User: A phenylalanine near the end of the target, a bacterial NYN domain-containing protein, is surrounded by side chains from all three helices of an 85-residue minibinder.

Target: MAYLIDGNNLIGHFSSADLRDPQSKSLLVLKLQRFQRQKKTRVLVVFDGTADLNLIGKNYQRKNFSVIFPSFEQNADDTIKDIISKQTDLRRFFVVSSDREIRNFTKAKGAKSLSCEEFERELKSTLREQKKSLEEEKNVTPPSSFEINQWLKIFKDKK

Starting binder: GPKIVLLEFEFAGEKYSYPIVDPTKDELIEYLIEILHETFSDYYPDDEYLDNLLLDFFLFLMRFDSYDEIVKVVNQVIQAVDDSQ

Modelled complex:
Amino acid sequence: MAYLIDGNNLIGHFSSADLRDPQSKSLLVLKLQRFQRQKKTRVLVVFDGTADLNLIGKNYQRKNFSVIFPSFEQNADDTIKDIISKQTDLRRFFVVSSDREIRNFTKAKGAKSLSCEEFERELKSTLREQKKSLEEEKNVTPPSSFEINQWLKIFKDKK
Amino acid sequence: GPKIVLLEFEFAGEKYSYPIVDPTKDELIEYLIEILHETFSDYYPDDEYLDNLLLDFFLFLMRFDSYDEIVKVVNQVIQAVDDSQ
């Protein structure tokens, strides 16, 4: 199971997001990382690389989470279509975009099309369940001074 | 009126003040993690390591109920990293 996300299109659908705010992309990436961890799925997000210097040079190439910027010869739509075309099993491959051309291409290739509104509902539900699970864990094992001190040591080690 | 959570600290000789207006707990922690990312970005040689570290730290911070405790722990981390310069 995998989610391919049209990142700039998705940001435009969040009512609280300011598309001109560079931090909006970084905050979305954090939400998508939480989603990936909770769903235990693969997530790929495509952004236009020319508009957000805060993400330029960051390499989120983890086994199950990738932030992708187009090559200088492609736009984000071309990159999304190329990724869809290279998948060998599209039955559990979800493409998140409200762009009509992307949705039509996705359906024609046999992948699953999600609008940004549909995905936003799933994202909010997933993050709510993550929060509930963490609150239940806290009731069993509340944070200790020992754990806090371990975190301080980890951050000082600047690997 | 709206609840204001104030993060103030000194790092690498510079003073910072971030008022966070009426956050939910999730929003507070998201903003604090973004502030840590911006503040620490030039002090960690491996960006991927820092990003992963901050995601794990987000999940740890979610275990606290008190906004004041969350801010205090974040300030302790900031001070620990500053002291290690």
């Amino acid at each position: 199971m995998a989610y391919l996300i049209d990142g700039n299109n998705l940001i435009g659908h969040f009512s609280s997001a300011d598309l001109r705010d560079p931090q909006s992309k970084s905050l979305l990436v954090l939400k998508l990382q939480r989603f990936q961890r909770q769903k235990k799925t693969r997530v790929l997000v495509v952004f236009d690389g020319t508009a957000d210097l805060n993400l330029i040079g960051k390499n989120y190439q983890r086994k199950n989470f990738s932030v992708i910027f187009p090559s200088f010869e492609q736009n984000a739509d071309d990159t999304i279509k190329d990724i869809i075309s290279k998948q060998t099993d599209l039955r559990r491959f979800f493409v998140v975009s409200s762009d009509r051309e992307i949705r039509n291409f996705t359906k024609a290739k046999g992948a699953k099309s999600l609008s940004c509104e549909e995905f936003e509902r799933e994202l909010k539900s997933t993050l709510r369940e993550q929060k509930k699970s963490l609150e239940e864990e806290k009731n069993v094992t509340p944070p200790s001074s020992f754990e806090i001190n371990q975190w301080l040591k980890i951050f000082k080690d600047k690997k | 009126g709206p609840k204001i959570v104030l993060l103030e600290f000194e790092f690498a000789g510079e003073k910072y003040s971030y008022p966070i207006v009426d956050p939910t707990k999730d929003e507070l922690i998201e903003y604090l993690i973004e502030i840590l990312h911006e503040t620490f970005s030039d002090y960690y040689p491996d960006d991927e390591y820092l990003d992963n570290l901050l995601l794990d730290f987000f999940l740890f911070l979610m275990r606290f109920d008190s906004y004041d405790e969350i801010v205090k722990v974040v300030n302790q981390v900031i001070q620990a990293v500053d002291d290690s310069q």

How do they meet?

Reply: That residue, F155, forms a hydrophobic patch with target I148, W151 and L152. Another target helix presents L27 and L30 beside basic K31, R34 and R37. All structures and outcomes here are predicted, not measured. Each mutant is compared with the template, the best design so far. Changed residues are the binder's, and their partners are the target's.

User: L59 in helix 2 touches target Q130. After L59→Y, how well does this binder bind?

Reply: Probably about as well as before, by prediction. Tyrosine hydrogen-bonds to Q130 and reaches R37 and L134, apparently without net benefit. The template stays.

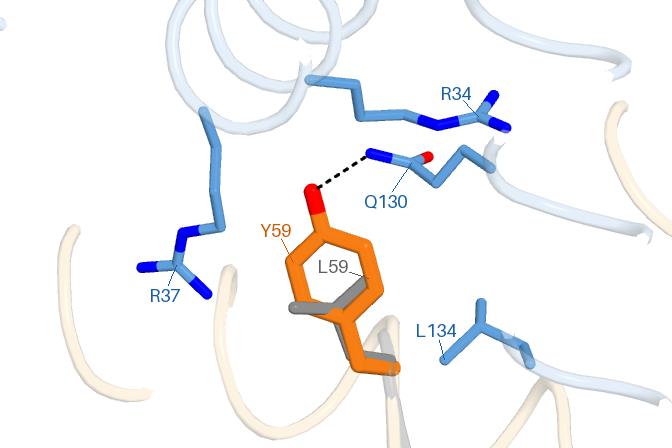
L59→Y is shown with the old side chain gray, the new one orange and target R34, R37, Q130 and L134 blue. In every panel, a dashed line is a polar contact in that particular model; the text counts only contacts that most of the models share.

User: Y31 in helix 1 grazes target L27. Which direction does binding move with Y31→R?

Reply: Upward, in the prediction, making this the template. Arginine only brushes Q23, so its contacts explain little, though binder H37, D47 and D51 gain contacts with a target loop.

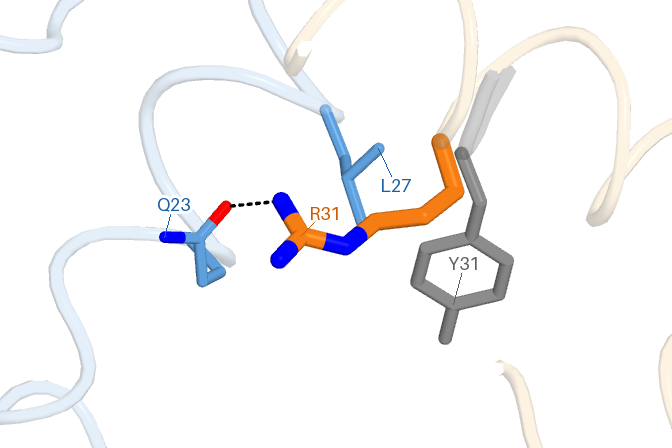
Y31→R appears beside target Q23 and L27.

User: E48 in helix 2 rests against target Y60. Does binding survive E48→F intact?

Reply: No, it is predicted to weaken. Phenylalanine still meets Y60, but binder E30, H37 and D47 lose contacts, suggesting a disturbed fit. The change is dropped.

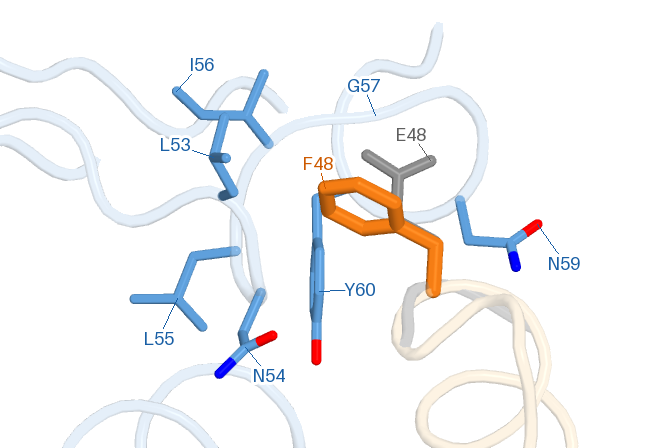
E48→F, with the old binder overlaid on the new pose, appears near target I56, N59 and Y60.

User: R63 in helix 2 touches target K138, T141 and P143 and pairs with E147. Is binding impaired by E48→F together with R63→K?

Reply: No, predicted binding is preserved. F48 now spans Y60, Q61 and R62, while lysine pairs with E137 instead. Lysine may offset the phenylalanine's cost, but neither is kept.

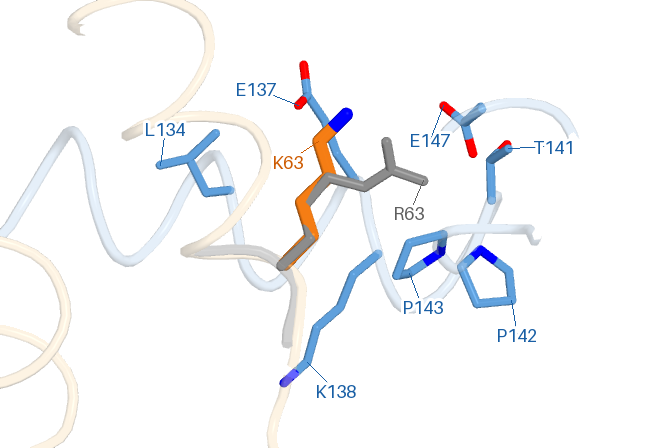
R63→K sits among target E137, K138, P143 and E147.

User: E34 in helix 1 lies against target L27. After E34→V, how well does the binder bind?

Reply: Far better, the prediction says, and this becomes the template. Valine nestles against Q23, S26 and L27, and binder R31 gains a salt bridge to target D21. A compact nonpolar group probably suits this leucine-bearing surface better than a carboxylate.

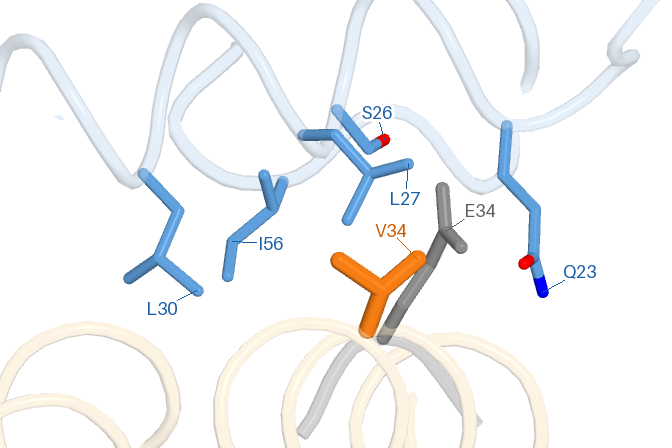
E34→V faces target Q23, S26 and L27.

User: D47 in helix 2 hydrogen-bonds to target N59. Which way does binding move with D47→Q?

Reply: Nowhere; predicted binding stays flat, and the template stands. Glutamine touches N59 without that bond, which therefore seems dispensable.

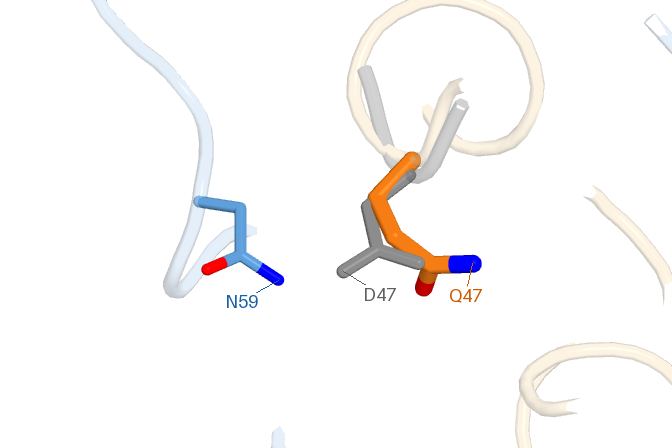
D47→Q appears with target N59.

User: F57 in helix 2 contacts target W151 and F155. Does binding survive F57→L intact?

Reply: Yes, intact as modelled. Leucine reaches both rings, so hydrophobic bulk may suffice here. The template keeps F57.

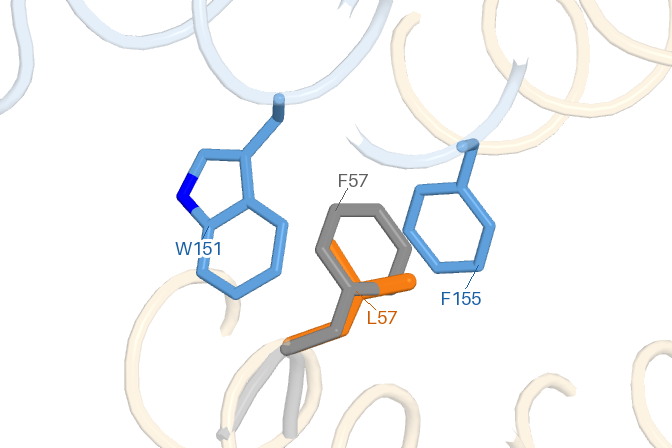
F57→L lies beside target W151 and F155.

User: In helix 1, E30 touches target L30 and forms salt bridges with K31 and R34, while F40 meets F155. Is binding impaired by E30→V plus F40→V?

Reply: Yes, severely in the prediction, so both are discarded. V30 touches L27 and L30 but forfeits the bridges, and V40 has no stable partner. Either loss could be responsible.

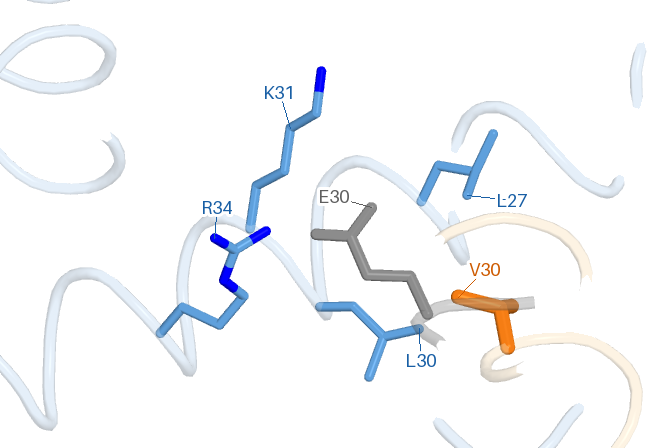
E30→V faces target L27, L30, K31 and R34.

User: D26 in helix 1 pairs with target R34, and binder L59 now touches L134. After D26→E and L59→D, how well does it bind?

Reply: Better than before, as computed, and both enter the template. The longer E26 keeps the bridge and also leans on R34, while D59 still meets L134. Extra reach or extra negative charge near this basic patch may help, but the effects cannot be separated.

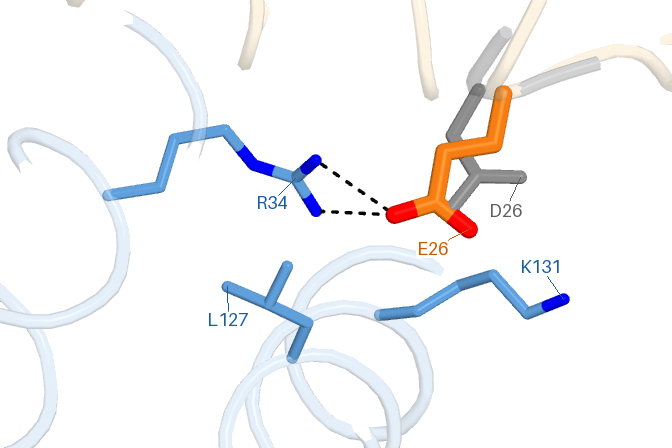
D26→E appears with target R34, L127 and K131.

User: In helix 2, L55 touches target Q33 and R37, and M62 touches K131 and L134. Where does binding go with L55→Q and M62→W?

Reply: It is predicted to stay level, so neither is kept. Glutamine hydrogen-bonds to Q33 and R34, and tryptophan to E135. Target R34 trades its bridges with binder E26 and E30 for one with D59, so gains and losses may cancel.

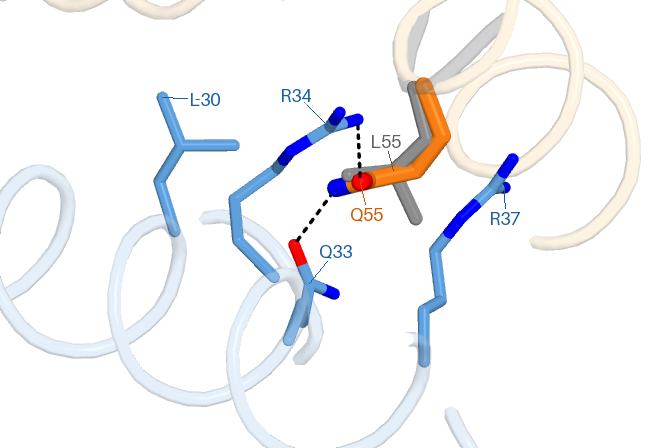
L55→Q sits near target Q33, R34 and R37.

User: Binder E48 now touches target Y60 and pairs with R62. Does binding survive E48→R intact?

Reply: Yes, it is expected to hold. Arginine retains only Y60, suggesting the salt bridge contributes little. The template is unchanged.

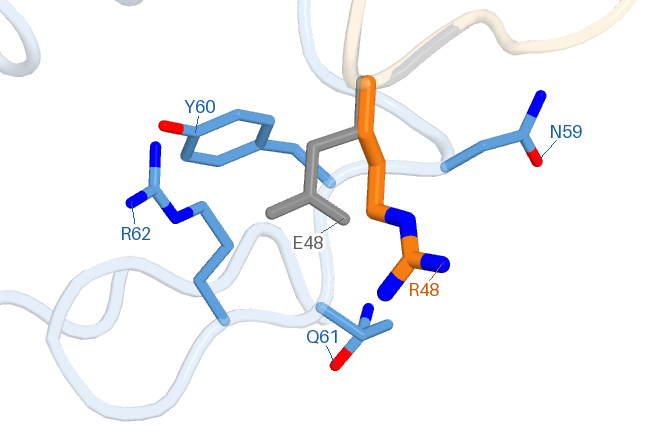
E48→R appears beside target Y60 and R62.

User: Binder L55 still rests on target Q33 and R37. Is binding impaired by L55→D?

Reply: Yes, predicted binding falls sharply, and leucine stays. Aspartate bridges to R37 but loses Q33. Since glutamine is tolerated alongside M62→W, the likely problem is a short, charged side chain stripped of water near binder D56 and D59.

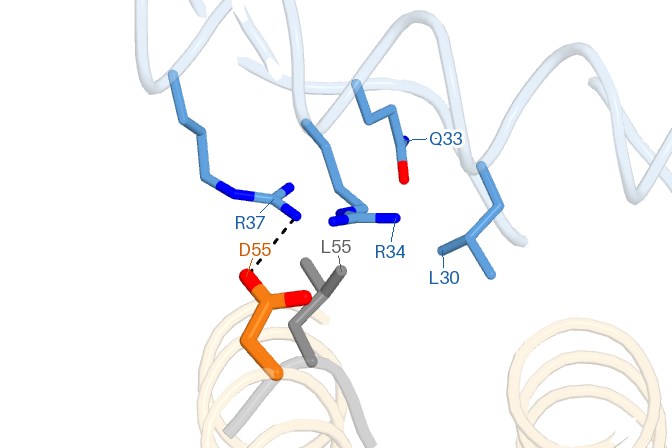
L55→D faces target Q33, R34 and R37.

User: Binder D47 retains its hydrogen bond to target N59. After D47→Y, how well does it bind?

Reply: About as well, by prediction, leaving the template alone. Tyrosine simply lies against N59, again suggesting a permissive position.

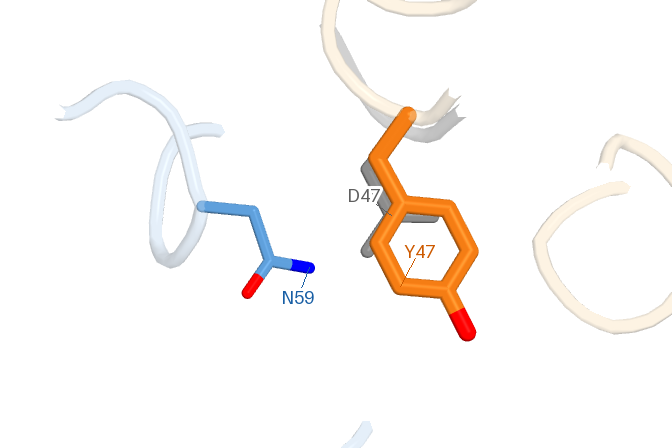
D47→Y is drawn with target N59.

User: P45, in the loop before helix 2, touches target K159. Which direction does binding move with P45→Y?

Reply: Neither up nor down, as modelled, so proline remains. Y45 makes a backbone-to-backbone hydrogen bond with K159, perhaps worth little at the target's very tip.

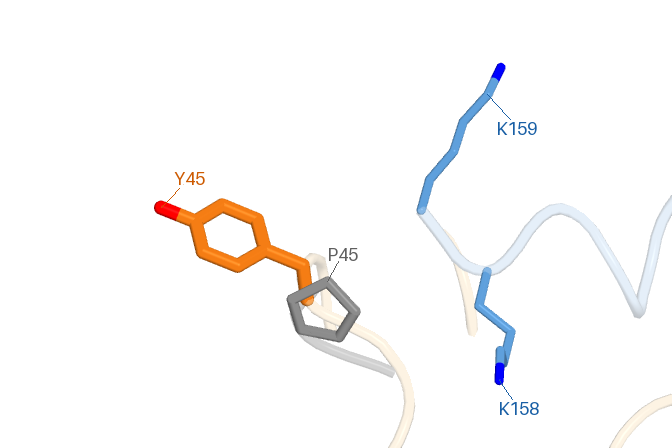
P45→Y lies near target K158 and K159.

User: V77 in helix 3 contacts target L152 and F155. Does binding survive V77→I intact?

Reply: Yes, with no predicted gain, so valine stays. Isoleucine additionally reaches W151 as binder D56 loses it, possibly an even trade.

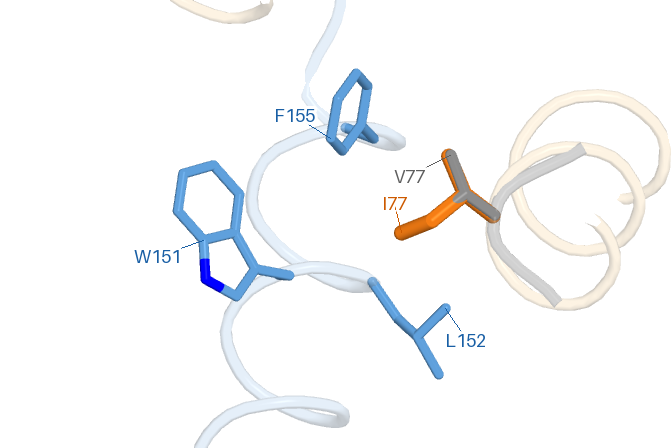
V77→I faces target W151, L152 and F155.

User: Y49 in helix 2 lies along target K159. Is binding impaired by Y49→E?

Reply: No, it is computed to be preserved, and the template stands. Glutamate pairs with K158, perhaps making up for binder S84's lost hydrogen bond to that lysine.

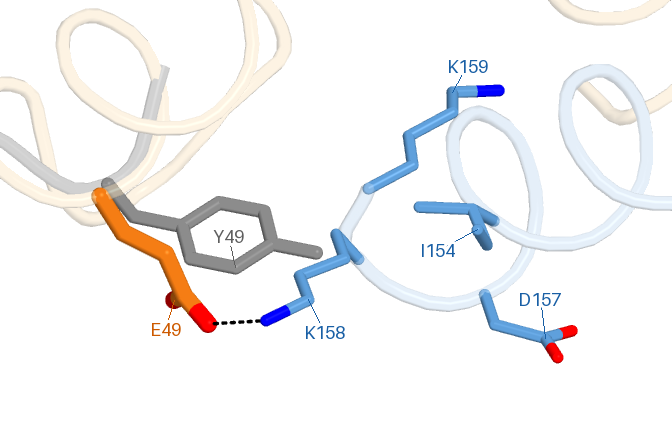
Y49→E appears with target K158 and K159.

User: H37 in helix 1 touches target I56, and Q76 in helix 3 skims I148 and L152. After H37→L and Q76→W, how well does it bind?

Reply: Much as before, in the prediction. Leucine adds target L55, and tryptophan settles on I148 and L152. The contacts do not explain why more hydrophobic packing brings nothing, and neither change is kept.

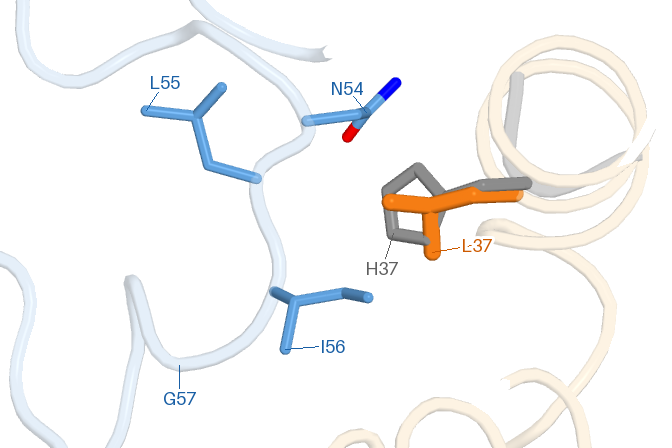
H37→L sits beside target L55 and I56.

User: Which design is best overall?

Reply: The one carrying D26→E, Y31→R, E34→V and L59→D, with a confidently modelled interface and far better predicted binding than the start.

Its sequence: GPKIVLLEFEFAGEKYSYPIVDPTKEELIERLIVILHETFSDYYPDDEYLDNLLLDFFDFLMRFDSYDEIVKVVNQVIQAVDDSQ

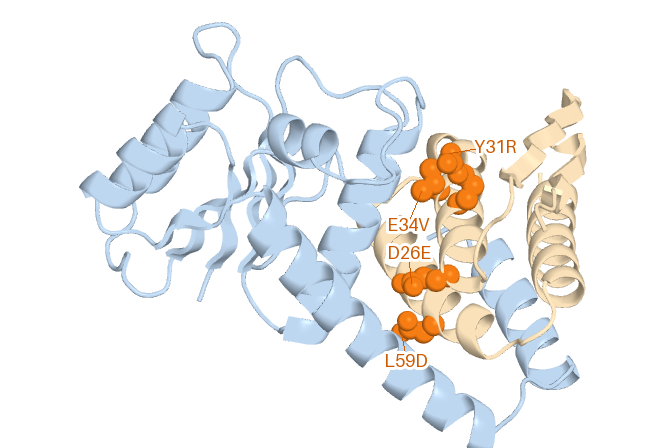
The final complex shows the target in pale blue and the binder in pale orange, with changed side chains as orange spheres.

User: What does this target want from a binder?

Reply: The predictions favor a small hydrophobic residue at binder position 34, against target L27, and arginine at 31, near target D21 and Q23. They favor acids around the target's basic patch: E26 and D59, supported only as a pair, and probably E30. Binder F40, L53, F57, F60 and V77 cover the target's W151 and F155 patch with nonpolar side chains, with leucine tolerated at 57 and isoleucine at 77.

They disfavor aspartate at binder 55, glutamate at 34, valines at 30 and 40 together, and E48→F alone. Binder positions 45, 47 and 49 look permissive, and an added contact does not by itself mean better predicted binding.